The chemical problem at this site on an ATP-dependent DNA ligase from Bacillota is its mixed surface. Hydrophobic side chains and prolines lie among acidic residues and exposed backbone, so a binder must cover nonpolar patches without leaving buried polar groups unpaired. The structures are computed, and the binding effects, however plausible, are only predictions.

Target sequence: MPGARSRDWLKVKRRSEMLAVVVGYTNPTGRPGGLLLGAYRDGRLRYIGRVGSGLSGADLAAIRHHLPSGPCPLAEIPRLRERFGGDPGPVVWVEPLLTVRVSFTEWTEEGRLRDPVVVGFSAEPPEAAVIP

Starting binder sequence: MTNEEARKEIEEKLEALEEEMKNEKNRKLNEDFLEEVKELKEEVKKAKTPEELIELRRKVVAKALIYVREKEKQ

Backbone model:
Amino acid sequence: MPGARSRDWLKVKRRSEMLAVVVGYTNPTGRPGGLLLGAYRDGRLRYIGRVGSGLSGADLAAIRHHLPSGPCPLAEIPRLRERFGGDPGPVVWVEPLLTVRVSFTEWTEEGRLRDPVVVGFSAEPPEAAVIP
Amino acid sequence: MTNEEARKEIEEKLEALEEEMKNEKNRKLNEDFLEEVKELKEEVKKAKTPEELIELRRKVVAKALIYVREKEKQ
Repeated sequence: MPGARSRDWLKVKRRSEMLAVVVGYTNPTGRPGGLLLGAYRDGRLRYIGRVGSGLSGADLAAIRHHLPSGPCPLAEIPRLRERFGGDPGPVVWVEPLLTVRVSFTEWTEEGRLRDPVVVGFSAEPPEAAVIP
Repeated sequence: MTNEEARKEIEEKLEALEEEMKNEKNRKLNEDFLEEVKELKEEVKKAKTPEELIELRRKVVAKALIYVREKEKQ
């Protein structure tokens, strides 16, 4: 069978990248879970998913240290249980000050990022994080 | 919070960040970051409105997080 997998490797899915706002983090008392992300649509900050990949323990510790906690900054309090994931655990909402670049494969029908990975933190202001 | 209280908070964060950067063993990593912190300190002294102070507070938080991540690459 000639090149049995050759056609499959040519179909590697492209990843998109966007700017997102850190709106919270999970598991505040134990091992860090991940970040809750938002982005603006029509001037309203909307939940777009949770990310754990691409973050170190030092990253999460710095977020806890530098980002003031407060009321949920999202326009609507989201349903946090992922379609195939479990309860994310305790959530700490933060002031929407920090932006992050995140890569992902696609948008889900529920308006969430599929397979998100943090690329890095950003100096861009939160209002620059818009849903395309 | 008053403008004076906000300014003092931002200045304290910048002093703490600057001290951390000066104590870092890899000094070449930190030269650009220290210059940026010095610039932010001057901006804070000149800021006159709550809006300017809010923006400076955001910039300081972003700088701190970017610095943590850049240290990890070393």

The starting minibinder has 74 residues and meets the target through its third helix. Every substitution is made in the binder.

## Round 1: position 66

Problem: Binder I66 rests against target F121, S122 and A123. What follows from I to W at position 66?

Solution: Predicted binding is much weaker, and the starting design stays. W66 makes no steady target contact, and binder R69 loses target G120. The indole is probably too bulky to sit where isoleucine does.

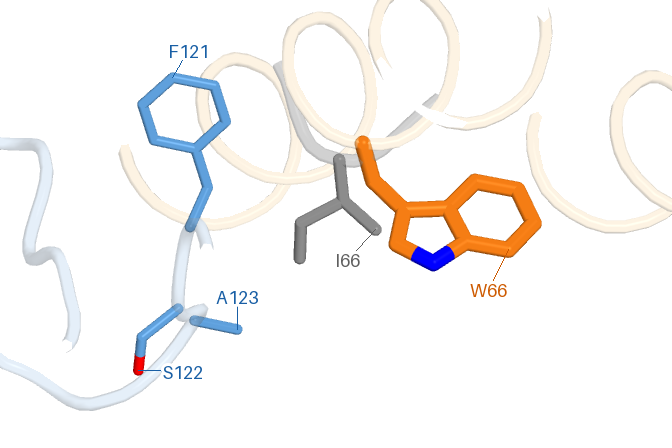
I to W at position 66, with the old side chain gray, the new one orange, and target F121, S122 and A123 blue. The close-ups each come from a single predicted structure, whose polar contacts are dashed; the text counts only contacts that most of the models share.

## Round 2: position 65

Problem: Binder L65 nestles among target A62, I63, H66, L98 and F121. How does L to M at position 65 fare?

Solution: The substitution is predicted to be neutral and is not kept. M65 exchanges target H66 for D59 and retains the rest. A flexible hydrophobic chain of similar size seems to fill the pocket equally well.

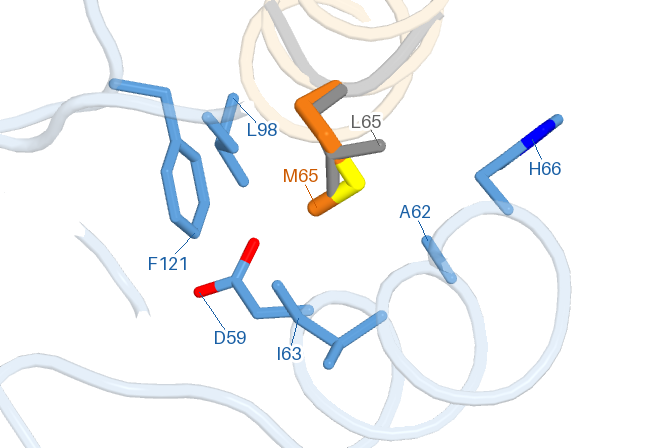
L to M at position 65, with target D59, A62, I63, H66, L98 and F121.

## Round 3: position 58

Problem: Binder R58 lies on target L97, P125 and P126 and hydrogen-bonds to the backbone of target A123 and E124. What does R to Y at position 58 do?

Solution: Predicted affinity increases, making this the best design so far. Y58 gives up the hydrogen bonds but keeps the packing, and a flat ring plausibly suits leucine and prolines better than a charged chain. Elsewhere, binder K13 gains a hydrogen bond to the backbone of target H66 and binder V61 reaches target L98, while binder I66 and R69 lose target S122 and F121, respectively.

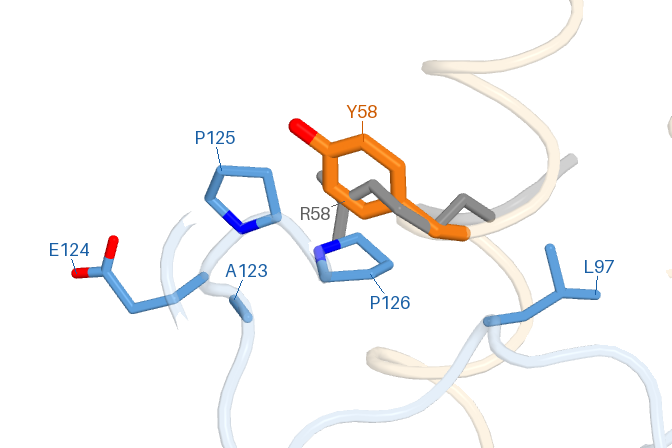
R to Y at position 58, with target L97, A123, E124, P125 and P126.

## Round 4: position 65

Problem: With Y58 in place, binder L65 has the same five partners. What comes of L to M at position 65 now?

Solution: Predicted affinity is essentially unchanged, so leucine stays. M65 again trades target H66 for D59, and binder R69 regains target F121 without evident benefit.

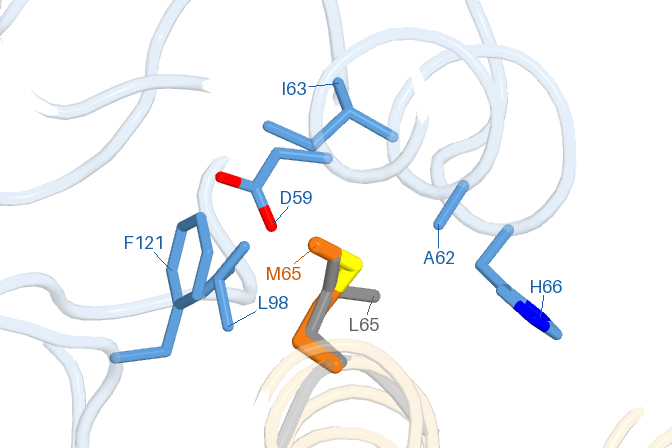
L to M at position 65, beside target D59, A62, I63, H66, L98 and F121.

## Round 5: position 66

Problem: Binder I66 now touches only target F121. What is the effect of I to E at position 66?

Solution: The variant underperforms in silico and is set aside. E66 finds no lasting partner, although binder R69 recovers target F121. A carboxylate is likely a poor substitute for hydrocarbon against a phenyl ring.

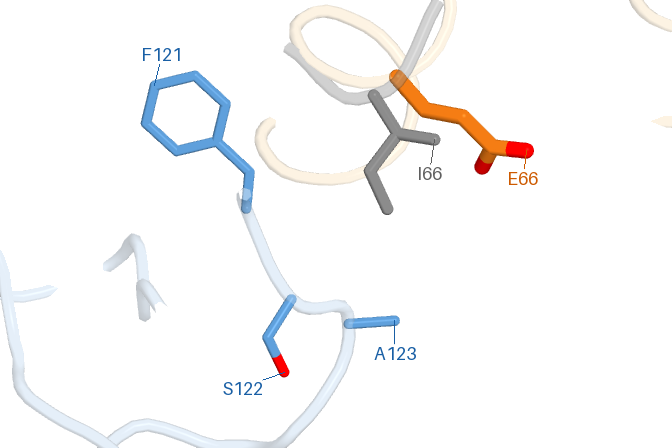
I to E at position 66, with target F121, S122 and A123.

## Round 6: position 13

Problem: Binder K13, on the first helix, hydrogen-bonds to the backbone of target H66. How does K to H at position 13 compare?

Solution: Predicted binding is about the same, and lysine remains. H13 hydrogen-bonds to target H66 and packs against it, while binder V61 picks up target L97. One polar contact apparently stands in for another.

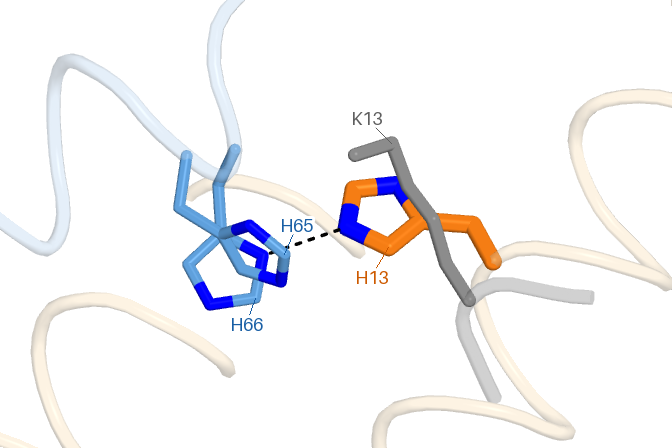
K to H at position 13, with target H65 and H66.

## Round 7: position 66

Problem: Binder I66 leans on target F121 in the design carrying Y58. What does I to W at position 66 do here?

Solution: It is predicted to destabilize the complex greatly and is dropped. W66 again has no steady contact, suggesting a misfit that is independent of position 58.

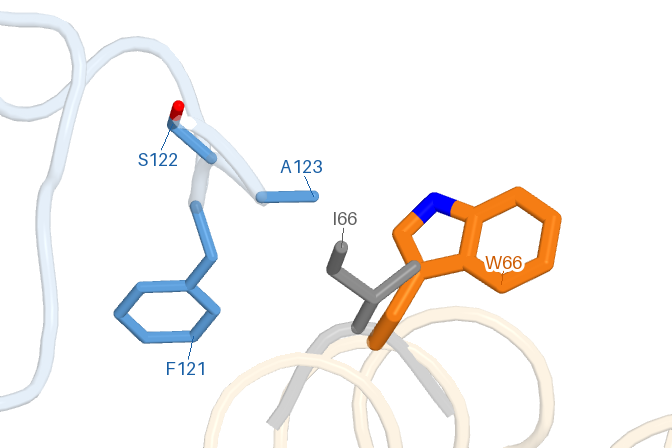
I to W at position 66, beside target F121, S122 and A123.

## Round 8: position 65

Problem: Binder L65 occupies the pocket of target A62, I63, H66, L98 and F121. What happens with L to Y at position 65?

Solution: The substitution is predicted to be strongly deleterious, so leucine stays. The binder cannot be placed reliably, leaving the new contacts unknown. A pocket that accepts leucine and methionine may lack room for a rigid ring with a hydroxyl.

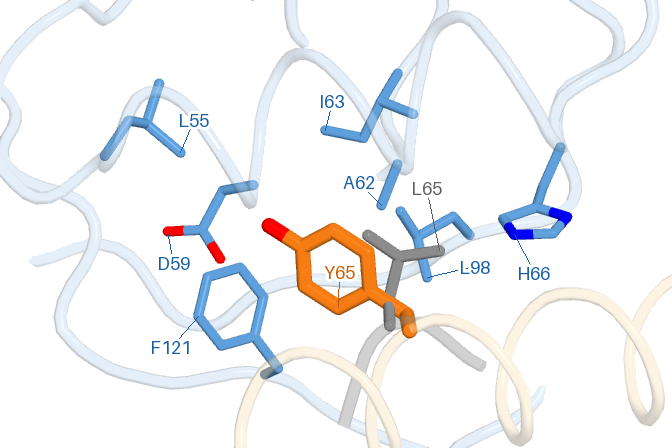
L to Y at position 65, with target L55, D59, A62, I63, H66, L98 and F121.

## Round 9: position 62

Problem: Binder A62 touches target A123. What results from A to Q at position 62?

Solution: Predicted affinity decreases sharply, and alanine is retained. Q62 touches target L98 and A123 and hydrogen-bonds to target T99 and the backbone of target E124, while binder V61 loses target L98. The added contacts do not explain the decline; perhaps the longer chain crowds a close approach or is costly to strip of water.

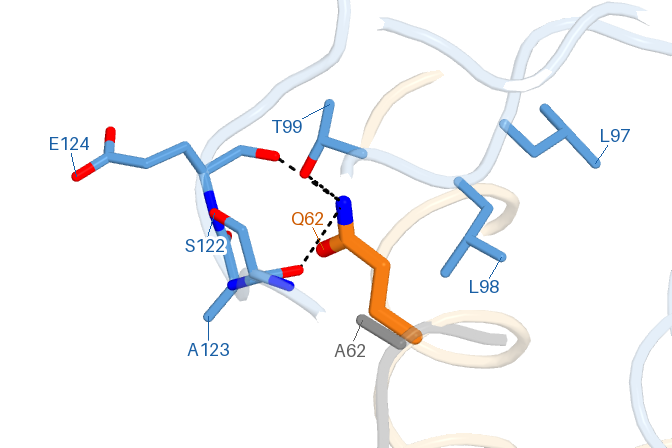
A to Q at position 62, with target L97, L98, T99, S122, A123 and E124.

## Round 10: position 54

Problem: Binder I54, a helical turn before Y58, has no steady contact with the target. What does I to Y at position 54 bring?

Solution: The variant outperforms in silico and becomes the best design so far. Y54 lies against target L97, P126 and E127 and hydrogen-bonds to that glutamate. Its greater reach probably extends the interface, with the ring covering nonpolar surface and the hydroxyl finding a partner. Binder Y58 also gains target E124, binder R69 regains target F121, and binder K13 adds a hydrogen bond to target H66.

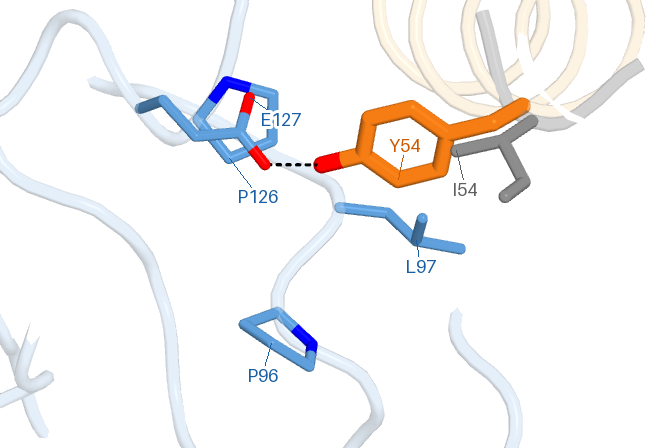
I to Y at position 54, with target P96, L97, P126 and E127.

## Round 11: position 57

Problem: Binder R57 forms a salt bridge with target E95. How does R to I at position 57 fare?

Solution: Predicted binding is far weaker, so arginine stays. I57 touches target L97 but cannot pair with the glutamate, and binder Y58 loses target E124. A small hydrophobic contact apparently cannot repay the lost charge pair.

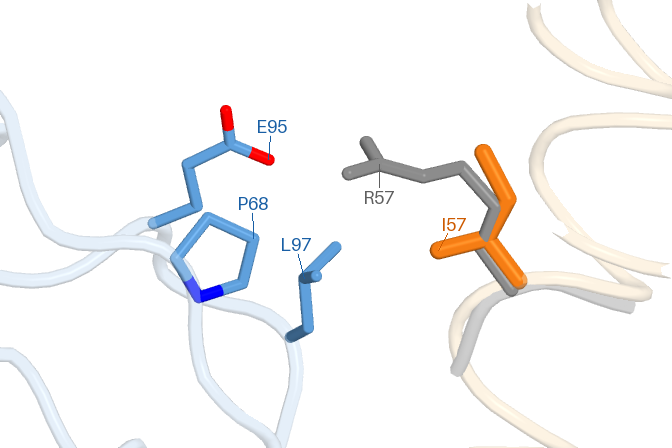
R to I at position 57, with target P68, E95 and L97.

## Round 12: position 65

Problem: With both tyrosines present, binder L65 still contacts target A62, I63, H66, L98 and F121. What does L to M at position 65 do in this setting?

Solution: The effect is predicted to be neutral, and leucine is carried forward. M65 once more swaps target H66 for D59, so the two side chains seem interchangeable across these backgrounds.

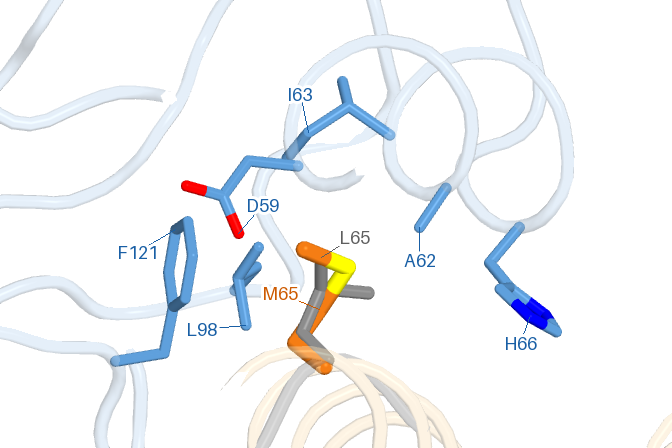
L to M at position 65, among target D59, A62, I63, H66, L98 and F121.

## Round 13: position 63

Problem: Binder K63 is on the third helix but has no steady target partner. What follows from K to L at position 63?

Solution: Predicted affinity holds level, and the substitution is not adopted. L63 also makes no lasting contact, so its hydrophobicity presumably has nothing on the target to cover.

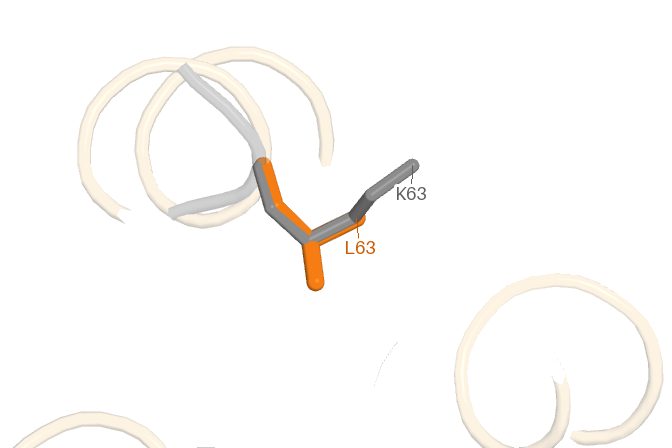
K to L at position 63, with no target residue near enough to draw.

## Round 14: position 24

Problem: Binder E24 sits in a loop, clear of the target. What is the effect of E to D at position 24?

Solution: The variant performs about equally in silico, and glutamate remains. D24 keeps the charge and stays off the interface, which likely explains the indifference.

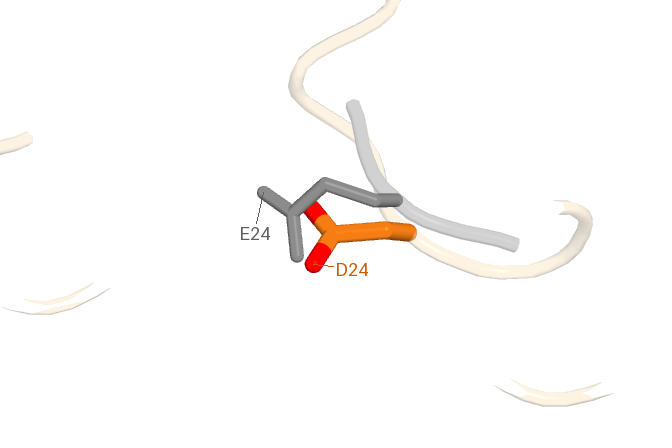
E to D at position 24, with no target residue close enough to show.

## Round 15: position 32

Problem: Binder D32, on the second helix, makes no steady target contact. What comes of D to G at position 32?

Solution: Predicted binding changes little, so aspartate stays. G32 has no target partner either. Glycine generally loosens helices, but any such cost is not apparent here.

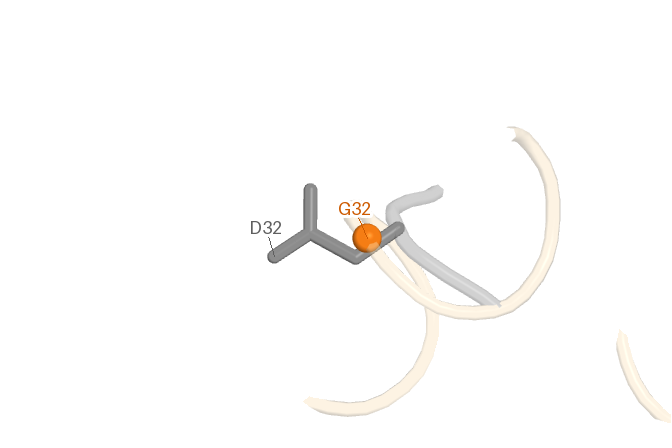
D to G at position 32, with no target residue within drawing range.

## Round 16: position 58

Problem: Binder Y58 covers target L97, E124, P125 and P126. With Y54 alongside, what does Y to R at position 58 do?

Solution: The reversal is predicted to be deleterious, and tyrosine stays. R58 packs against target L97, P125 and P126 and hydrogen-bonds to the backbone of target A123. However, binder Y54 loses target P126 and its hydrogen bond to target E127, and binder K13 loses its bond to the backbone of target H66. The ring at 58 may therefore also help position its neighbor.

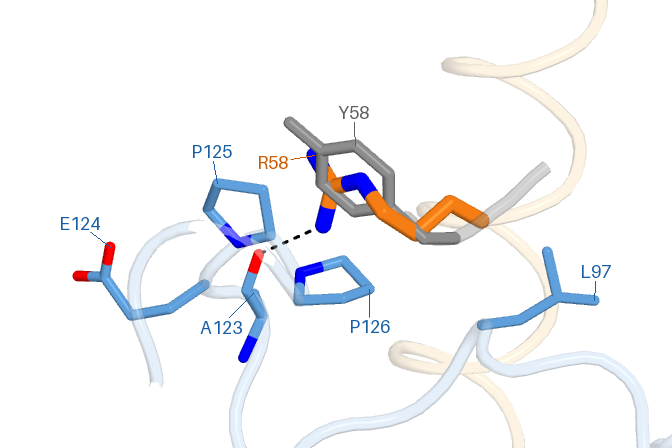
Y to R at position 58, with target L97, A123, E124, P125 and P126.

## Round 17: position 66

Problem: Binder I66 contacts target F121. How does I to L at position 66 compare?

Solution: The substitution is predicted to be neutral, and isoleucine is kept. L66 preserves the contact with target F121, though binder L65 loses target H66. Taken with tryptophan and glutamate, this suggests a preference for a medium-sized aliphatic chain.

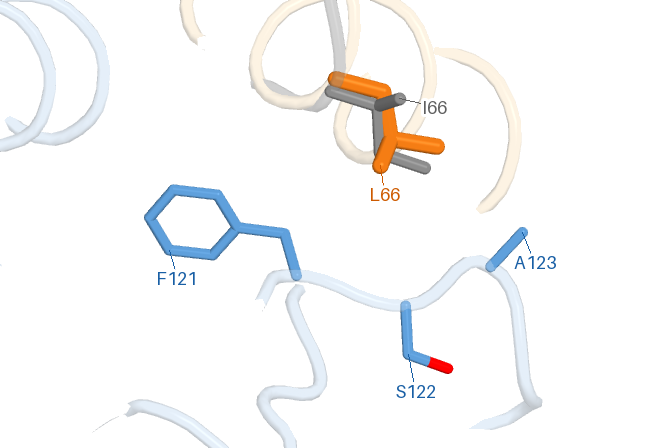
I to L at position 66, with target F121, S122 and A123.

## What this target wants

The best design overall comes from round 10 and carries I to Y at position 54 and R to Y at position 58. Its predicted binding is much stronger than that of the starting design, and its interface is modelled with confidence.

Final binder sequence: MTNEEARKEIEEKLEALEEEMKNEKNRKLNEDFLEEVKELKEEVKKAKTPEELYELRYKVVAKALIYVREKEKQ

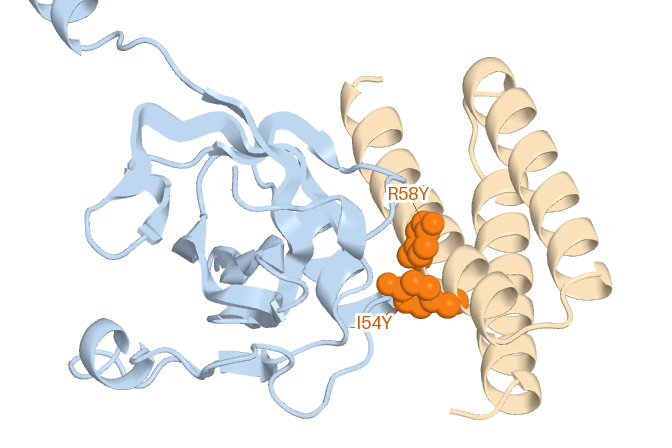
The final complex, with the target pale blue, the binder pale orange and the side chains that differ from the start as orange spheres.

The predictions favor an interface carried by the third helix. At one end, they favor tyrosines at binder positions 54 and 58 over target L97, P125 and P126, and arginine at binder position 57 opposite target E95. In the middle, they favor a small residue at binder position 62, leucine or methionine in the pocket at 65, and isoleucine or leucine at 66 against target F121.

Binder V61, A64 and V68 add hydrophobic packing, binder R69 pairs with target D59, and binder E72 hydrogen-bonds to target S56, although none of these is varied. Lysine or histidine at binder position 13 can serve target H66, and the substitutions at binder positions 24, 32 and 63 make little predicted difference.

The predictions disfavor tyrosine at binder position 65, tryptophan or glutamate at 66, glutamine at 62, a return to arginine at 58, and trading the salt bridge at 57 for hydrophobic contact. Aromatic rings appear to help on the proline-rich edge, while the center seems to need compact, nonpolar side chains.